# Nanobody design against a Chloroflexota response regulator

Target, a response regulator from Chloroflexota: MADAIMIVDDDRDFRTTLHEISQDEGWGVVSTEDGYQAIQLASMSPFDLVFMDIRMPGIDGVETFLKIKETLPECMVVMMTGHADQSLIKKALREGAITCLRKPVSIEQVLEIASKALPQR

Starting nanobody, numbered sequentially along the chain: EVQLVESGGGLVQPGGSLRLSCAASGVTGSIYRMGWFRQAPGKGREFVATHNGLSPDGRTNYADSVKGRFTISRDNAGNSVYLQMNSLRAEDTAVYYCLFSVDGEDPDYFVKAYWGQGTQVTVSS

All structures and binding outcomes here are computational predictions, and none has been measured.

## Mutant 1: Tyr32 to Gly and Val111 to Glu

How does the starting binder, the first running best, respond to these substitutions in CDR1 and CDR3?

Prediction: The pair is expected to hurt. Gly32 loses the tyrosine's contacts with target Lys90 and Leu93. Glu111 keeps valine's backbone hydrogen bonds to target Thr99 and Cys100 but puts a charge against hydrophobic Leu93. That may be costly, though neither substitution is tested alone.

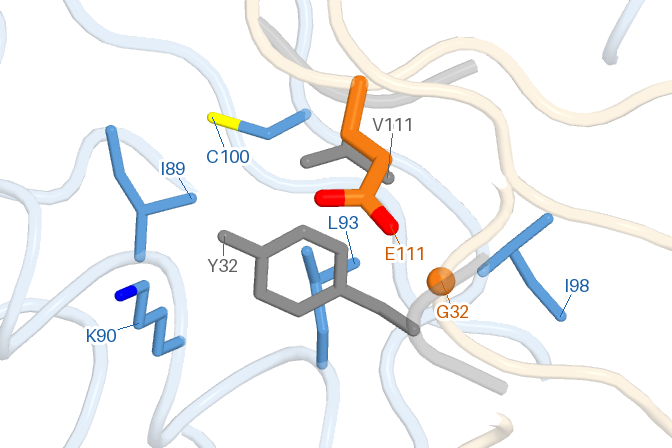
Val111 to Glu and Tyr32 to Gly near target Lys90, Leu93 and Cys100, with old side chains gray, new ones orange and target residues blue. Only one of the repeated predictions is pictured each time, with dashes for its possible hydrogen bonds; the text follows the consensus of the predictions, so the two can differ.

## Mutant 2: Val111 to Leu and Ala113 to Trp

What follows from enlarging two hydrophobic CDR3 side chains?

Prediction: This is expected to hurt badly. Val111 rests against target Leu93 and Ala113 against target Ile98, whereas the mutant has no reliable modelled placement. Crowding is a plausible cause.

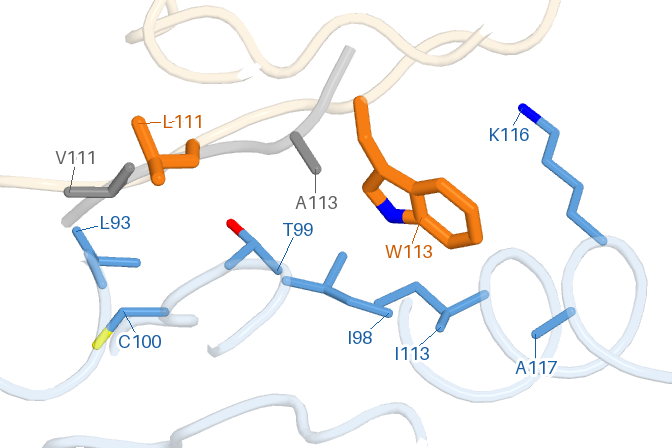
Val111 to Leu and Ala113 to Trp beside target Leu93, Ile98 and Thr99.

## Mutant 3: Ser101 to Arg

What does a long, positive side chain do at this CDR3 position?

Prediction: Arginine is expected to hurt severely. The small serine hydrogen-bonds to the backbone of target Ile98, and with arginine the binder cannot be placed with confidence. The site may lack room for so long a residue.

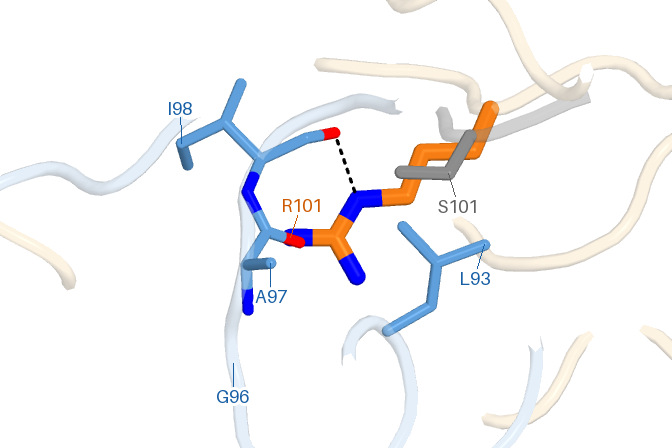
Ser101 to Arg near target Leu93, Ala97 and Ile98.

## Mutant 4: Tyr109 to Asp

How does a short acid compare with this CDR3 aromatic?

Prediction: It is expected to hurt a great deal. Tyrosine lies against target Leu101 and Gln109, while the mutant yields no dependable complex. Aspartate probably cannot replace the ring's broad nonpolar surface.

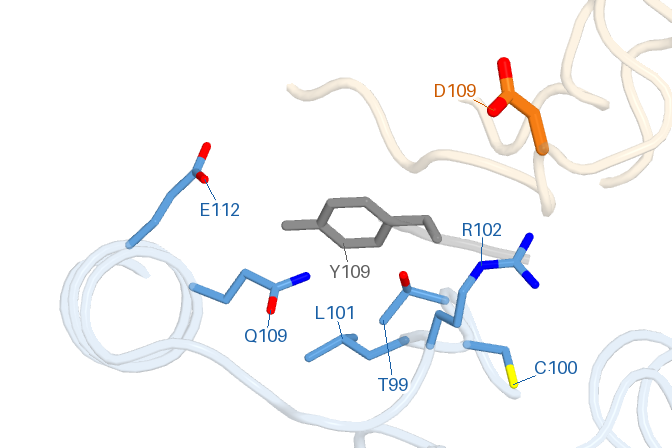
Tyr109 to Asp, laid onto the earlier design's pose, near target Leu101 and Gln109.

## Mutant 5: Leu99 to Ser

What happens when the base of CDR3 becomes more polar?

Prediction: No real change is expected. Leucine's contact with target Ile98 disappears, while binder Gln39 gains a hydrogen bond to the backbone of target Leu118 and binder Arg45 meets target Met76. The lost contact seems dispensable or compensated. The running best keeps leucine.

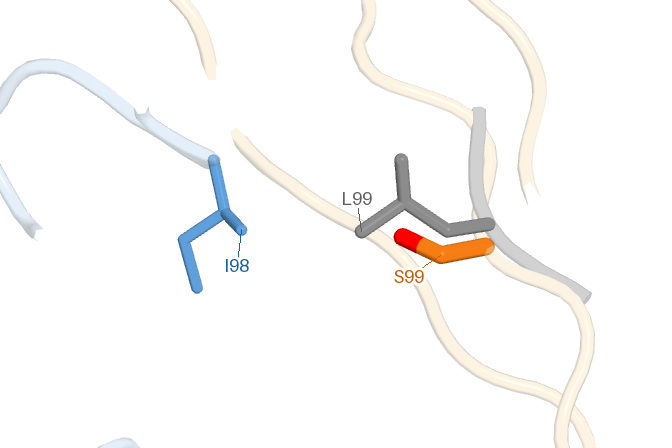
Leu99 to Ser beside target Ile98.

## Mutant 6: Phe110 to Leu and Val111 to Leu

How do two adjacent leucines fare in CDR3?

Prediction: Together they are expected to hurt. Phe110 occupies a pocket formed by target Thr81, His83, Ala84, Ile89, Cys100 and Arg102, and leucine no longer reaches His83 or Ala84. Leu111 gains target Ile98 but loses the backbone hydrogen bond to Thr99. Either loss could contribute.

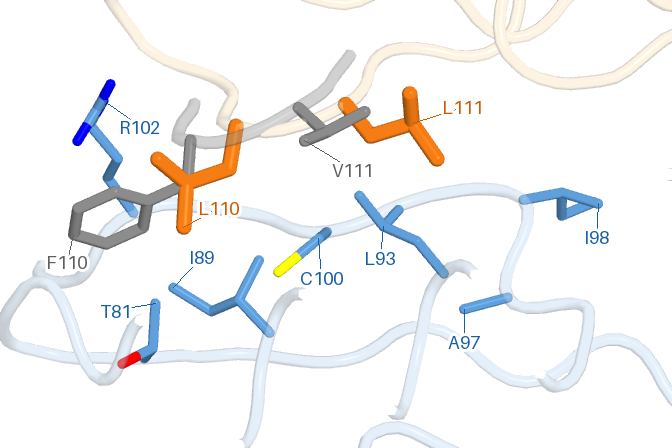
Phe110 to Leu and Val111 to Leu among target Thr81, Ile89, Leu93 and Cys100.

## Mutant 7: Tyr109 to Asn

What is the effect of a neutral amide here?

Prediction: Asparagine is expected to hurt greatly. The ring that covers target Leu101 and Gln109 is gone, and the binding arrangement becomes uncertain. Since asparagine is uncharged, aspartate's charge is unlikely to be the whole explanation for mutant 4.

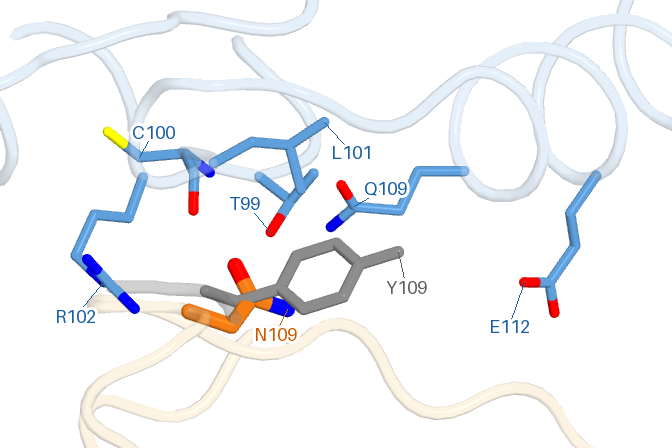
Tyr109 to Asn near target Leu101, Arg102 and Gln109.

## Mutant 8: Tyr32 to Ala

What comes of trimming this CDR1 side chain to a methyl group?

Prediction: The substitution is expected to help, and this mutant becomes the running best. Tyrosine leans on target Lys90 and Leu93, whereas alanine only grazes Leu93. Binder Arg59 also approaches the like-charged target Arg94. These contacts do not explain the gain, but the ring appears unnecessary.

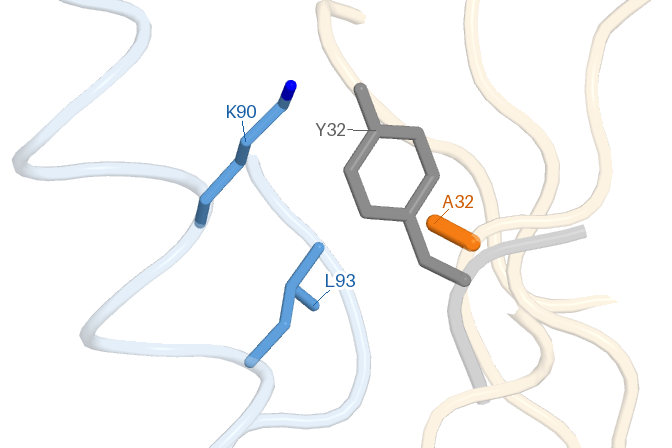
Tyr32 to Ala beside target Lys90 and Leu93.

## Mutant 9: Tyr109 to Arg

With Ala32 in place, how does a long cation compare with tyrosine?

Prediction: Arginine is expected to hurt heavily. No trustworthy arrangement emerges to replace the one with tyrosine against target Leu101 and Gln109. Length alone apparently cannot stand in for a flat ring.

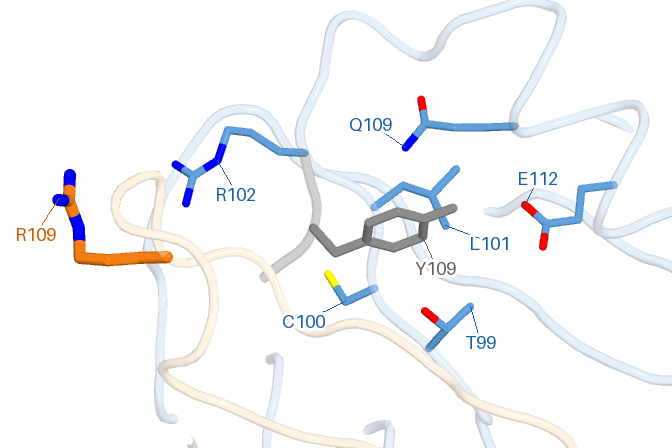
Tyr109 to Arg, laid onto the earlier design's pose, near target Leu101, Gln109 and Glu112.

## Mutant 10: Arg59 to Tyr and Tyr109 to Asn

What results from adding an aromatic to CDR2 and removing one from CDR3?

Prediction: The combination is expected to hurt sharply. Tyr59 still touches target Arg94 and avoids arginine's charge repulsion, but gives up a salt bridge with target Glu95. Asn109 only brushes target Cys100, Leu101, Arg102 and Gln109. Given mutant 7, it is the likelier cause.

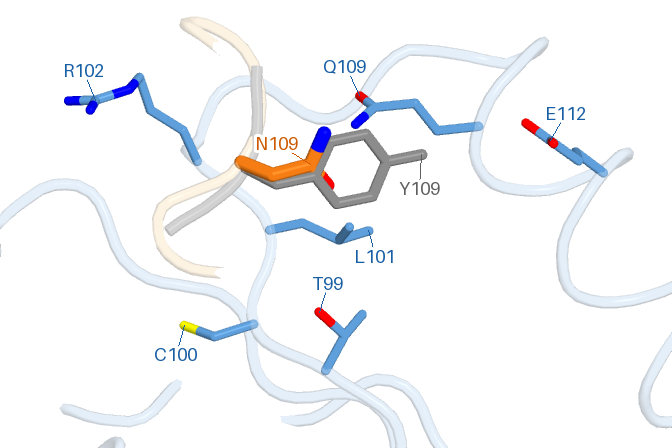
Tyr109 to Asn near target Cys100, Leu101, Arg102 and Gln109.

## Mutant 11: Val111 to Ala and Ala113 to Leu

What if bulk moves from one CDR3 position to another?

Prediction: The exchange is expected to hurt badly, and it leaves no credible model of the complex. Alanine may cover target Leu93 less well than valine, or leucine may crowd target Ile98. Mutant 2 also enlarges position 113, but neither mutant isolates that change.

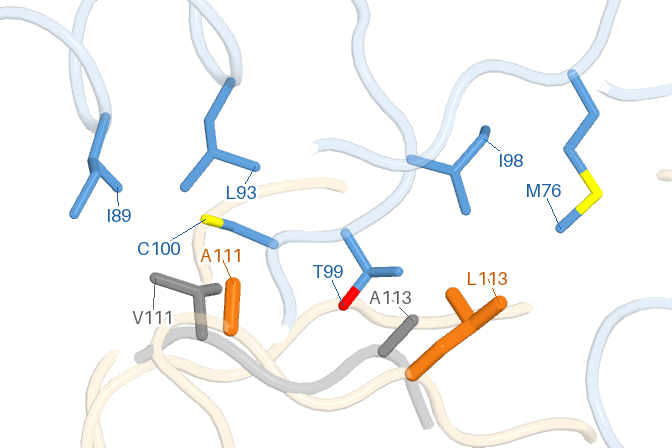
Val111 to Ala and Ala113 to Leu near target Met76, Leu93 and Ile98.

## Mutant 12: Phe110 to Trp

How does a larger aromatic fare at this CDR3 position?

Prediction: Tryptophan is expected to help. It keeps all of phenylalanine's pocket contacts and the backbone pairing with target Cys100, and adds a hydrogen bond to the backbone of target Thr81. The indole NH, which phenylalanine lacks, is the likely donor. The running best now carries Ala32 and Trp110.

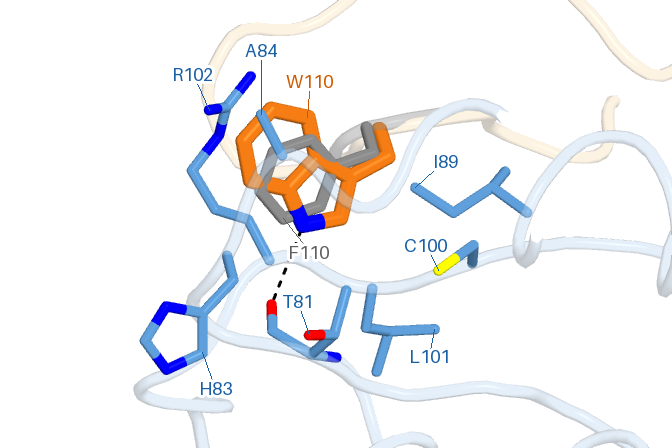
Phe110 to Trp among target Thr81, His83, Ala84, Ile89, Cys100 and Arg102.

## Mutant 13: Ser101 to Glu and Val111 to Gln

What do two longer polar side chains do in CDR3?

Prediction: They are expected to hurt greatly. Glu101 loses serine's hydrogen bond to the backbone of target Ile98 and only skims Leu93, Ala97 and Ile98. Gln111 preserves valine's contacts but brings an amide against target Leu93. Either may suit this nonpolar patch poorly.

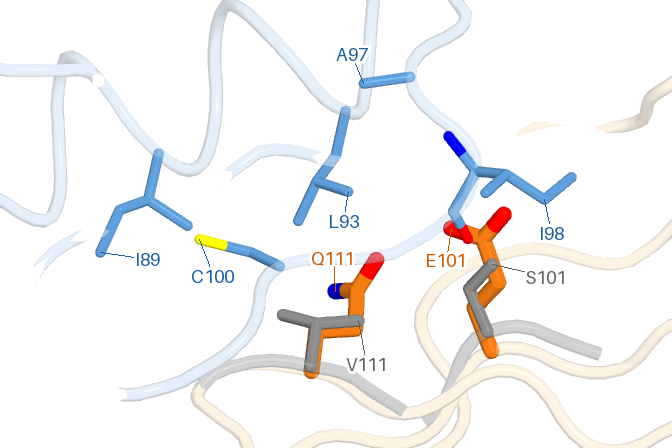
Val111 to Gln and Ser101 to Glu near target Leu93, Ala97 and Ile98.

## Mutant 14: Arg33 to Lys and Tyr109 to Leu

How does the binder respond when CDR1 keeps its charge and CDR3 receives an aliphatic residue?

Prediction: This pair is expected to hurt severely, with the binder's position left unresolved. In the running best, Arg33 hydrogen-bonds to the backbone of target Gly96 and Ala97. Lysine may not reproduce those bonds, and leucine may not match tyrosine against target Leu101. Their effects cannot be separated.

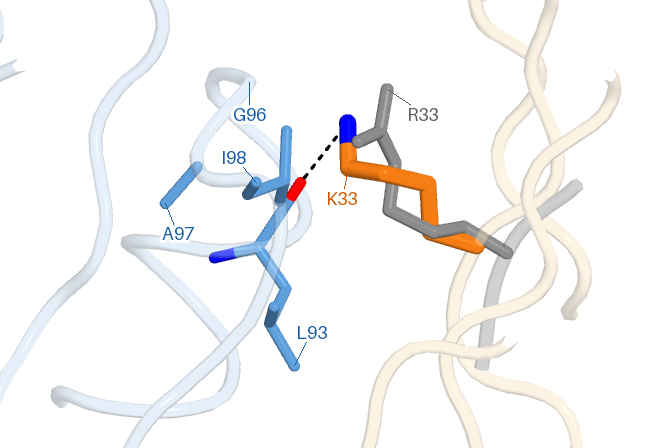
Arg33 to Lys near target Leu93, Gly96, Ala97 and Ile98.

## Mutant 15: Pro107 to Ala

What is the effect of making CDR3 less rigid here?

Prediction: Binding is expected to stay about the same. Both residues hydrogen-bond to target Arg102 through their backbone, which probably explains why the side chain matters little. Proline stays in the running best.

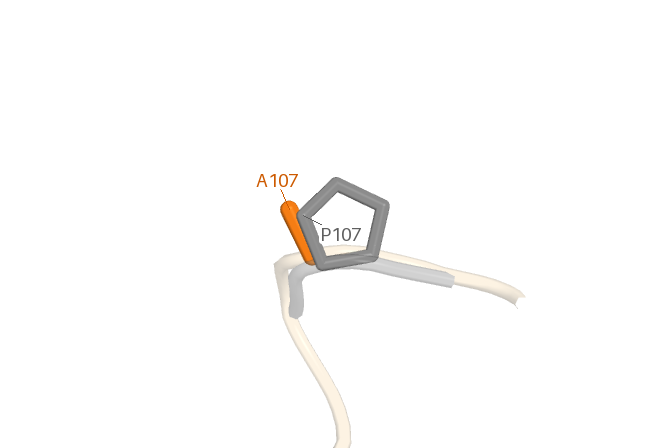
Pro107 to Ala, with no target residue close enough to be drawn.

## Mutant 16: Arg33 to Val and Trp110 to Thr

How do small branched residues fare at these CDR1 and CDR3 positions?

Prediction: The substitutions are expected to hurt. Val33 touches target Leu93 but loses arginine's hydrogen bonds to Gly96 and Ala97. Thr110 reaches only target Ile89 and Cys100 and lacks the bond to Thr81. Binder Val111 also loses its bond to target Thr99. An underfilled pocket is one plausible cause among these losses.

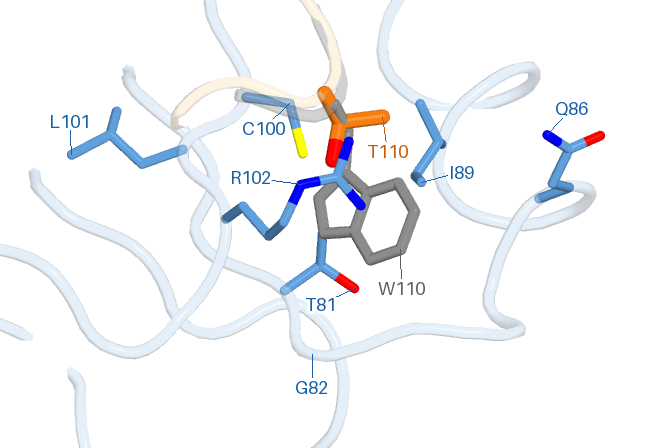
Trp110 to Thr near target Thr81, Ile89, Cys100 and Arg102.

## Mutant 17: Tyr109 to Asn

What does this substitution do with Trp110 next door?

Prediction: Again it is expected to hurt heavily. Asn109 makes a backbone hydrogen bond to target Arg102 but loses the contacts with Leu101 and Gln109, while binder Pro107 loses its own bond to Arg102. Tryptophan apparently cannot compensate for the missing tyrosine.

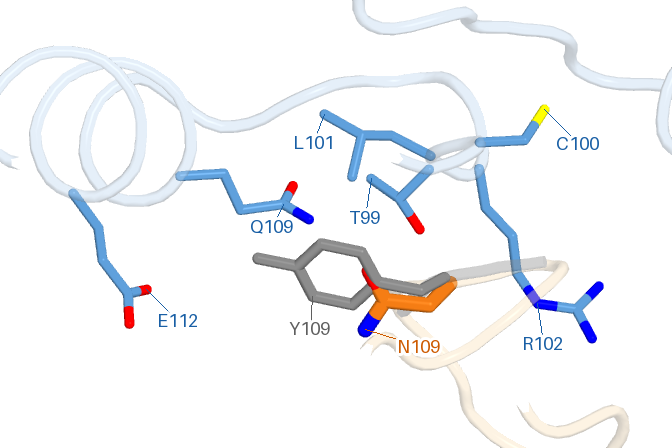
Tyr109 to Asn beside target Leu101, Arg102 and Gln109.

## Mutant 18: Arg59 to Glu and Ser101 to Asp

What follows from placing an acid in both CDR2 and CDR3?

Prediction: The pair is expected to help, and it joins the running best. Arg59 has no persistent contact by this stage, whereas Glu59 forms a salt bridge with target Arg94. Asp101 trades serine's hydrogen bond to target Ile98 for contact with Leu93, and binder Arg33 now bonds to the Ile98 backbone. The charge pairing is an attractive explanation, and aspartate may fit where longer residues do not, but neither substitution is isolated.

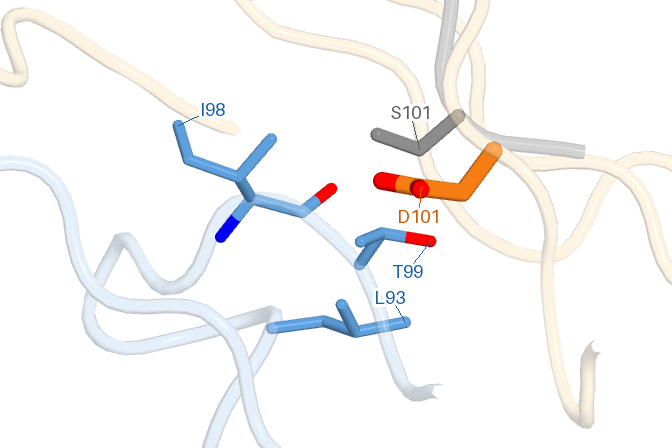
Ser101 to Asp near target Leu93, Ile98 and Thr99.

## The final design

Mutant 18 is the overall best and is predicted to bind far better than the start, with a confidently modelled interface. It carries Tyr32 to Ala, Arg59 to Glu, Ser101 to Asp and Phe110 to Trp.

Final sequence: EVQLVESGGGLVQPGGSLRLSCAASGVTGSIARMGWFRQAPGKGREFVATHNGLSPDGETNYADSVKGRFTISRDNAGNSVYLQMNSLRAEDTAVYYCLFDVDGEDPDYWVKAYWGQGTQVTVSS

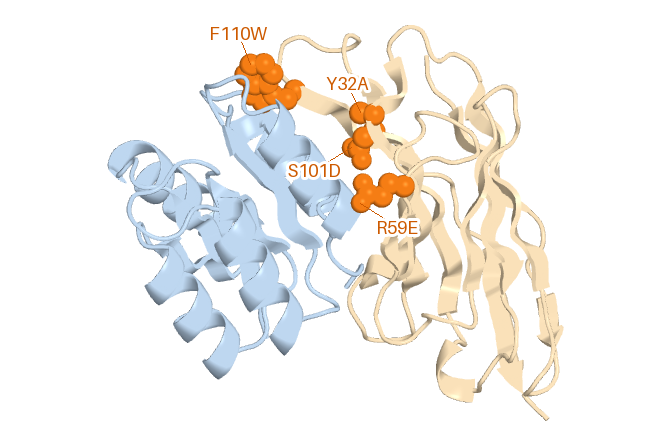
The whole final complex, with the target pale blue, the binder pale orange and side chains that differ from the start as orange spheres.

## What this target wants from a binder

The predictions favor a CDR3 that pairs its backbone with the target strand at Cys100 and Arg102 and presents two aromatics. Binder position 109 favors tyrosine against target Leu101. Position 110 favors tryptophan, which fills the neighboring pocket and bonds to the backbone of target Thr81.

Beside them, the favored designs keep compact Val111 and Ala113 against target Leu93 and Ile98, and Arg33 bonded to the target backbone, although these residues are only changed in pairs. Framework Phe37 and Trp115 also cover target Ile98. Alanine is preferred to tyrosine at binder position 32, and Glu59, facing target Arg94, is favored together with a short Asp101. Binder positions 99 and 107 tolerate the smaller residues tried.

The predictions argue most firmly against replacing Tyr109 with a polar or charged residue and against arginine at 101. Paired substitutions also caution against glutamate at 101, a smaller side chain at 110, polar residues at 111 and added bulk at 113.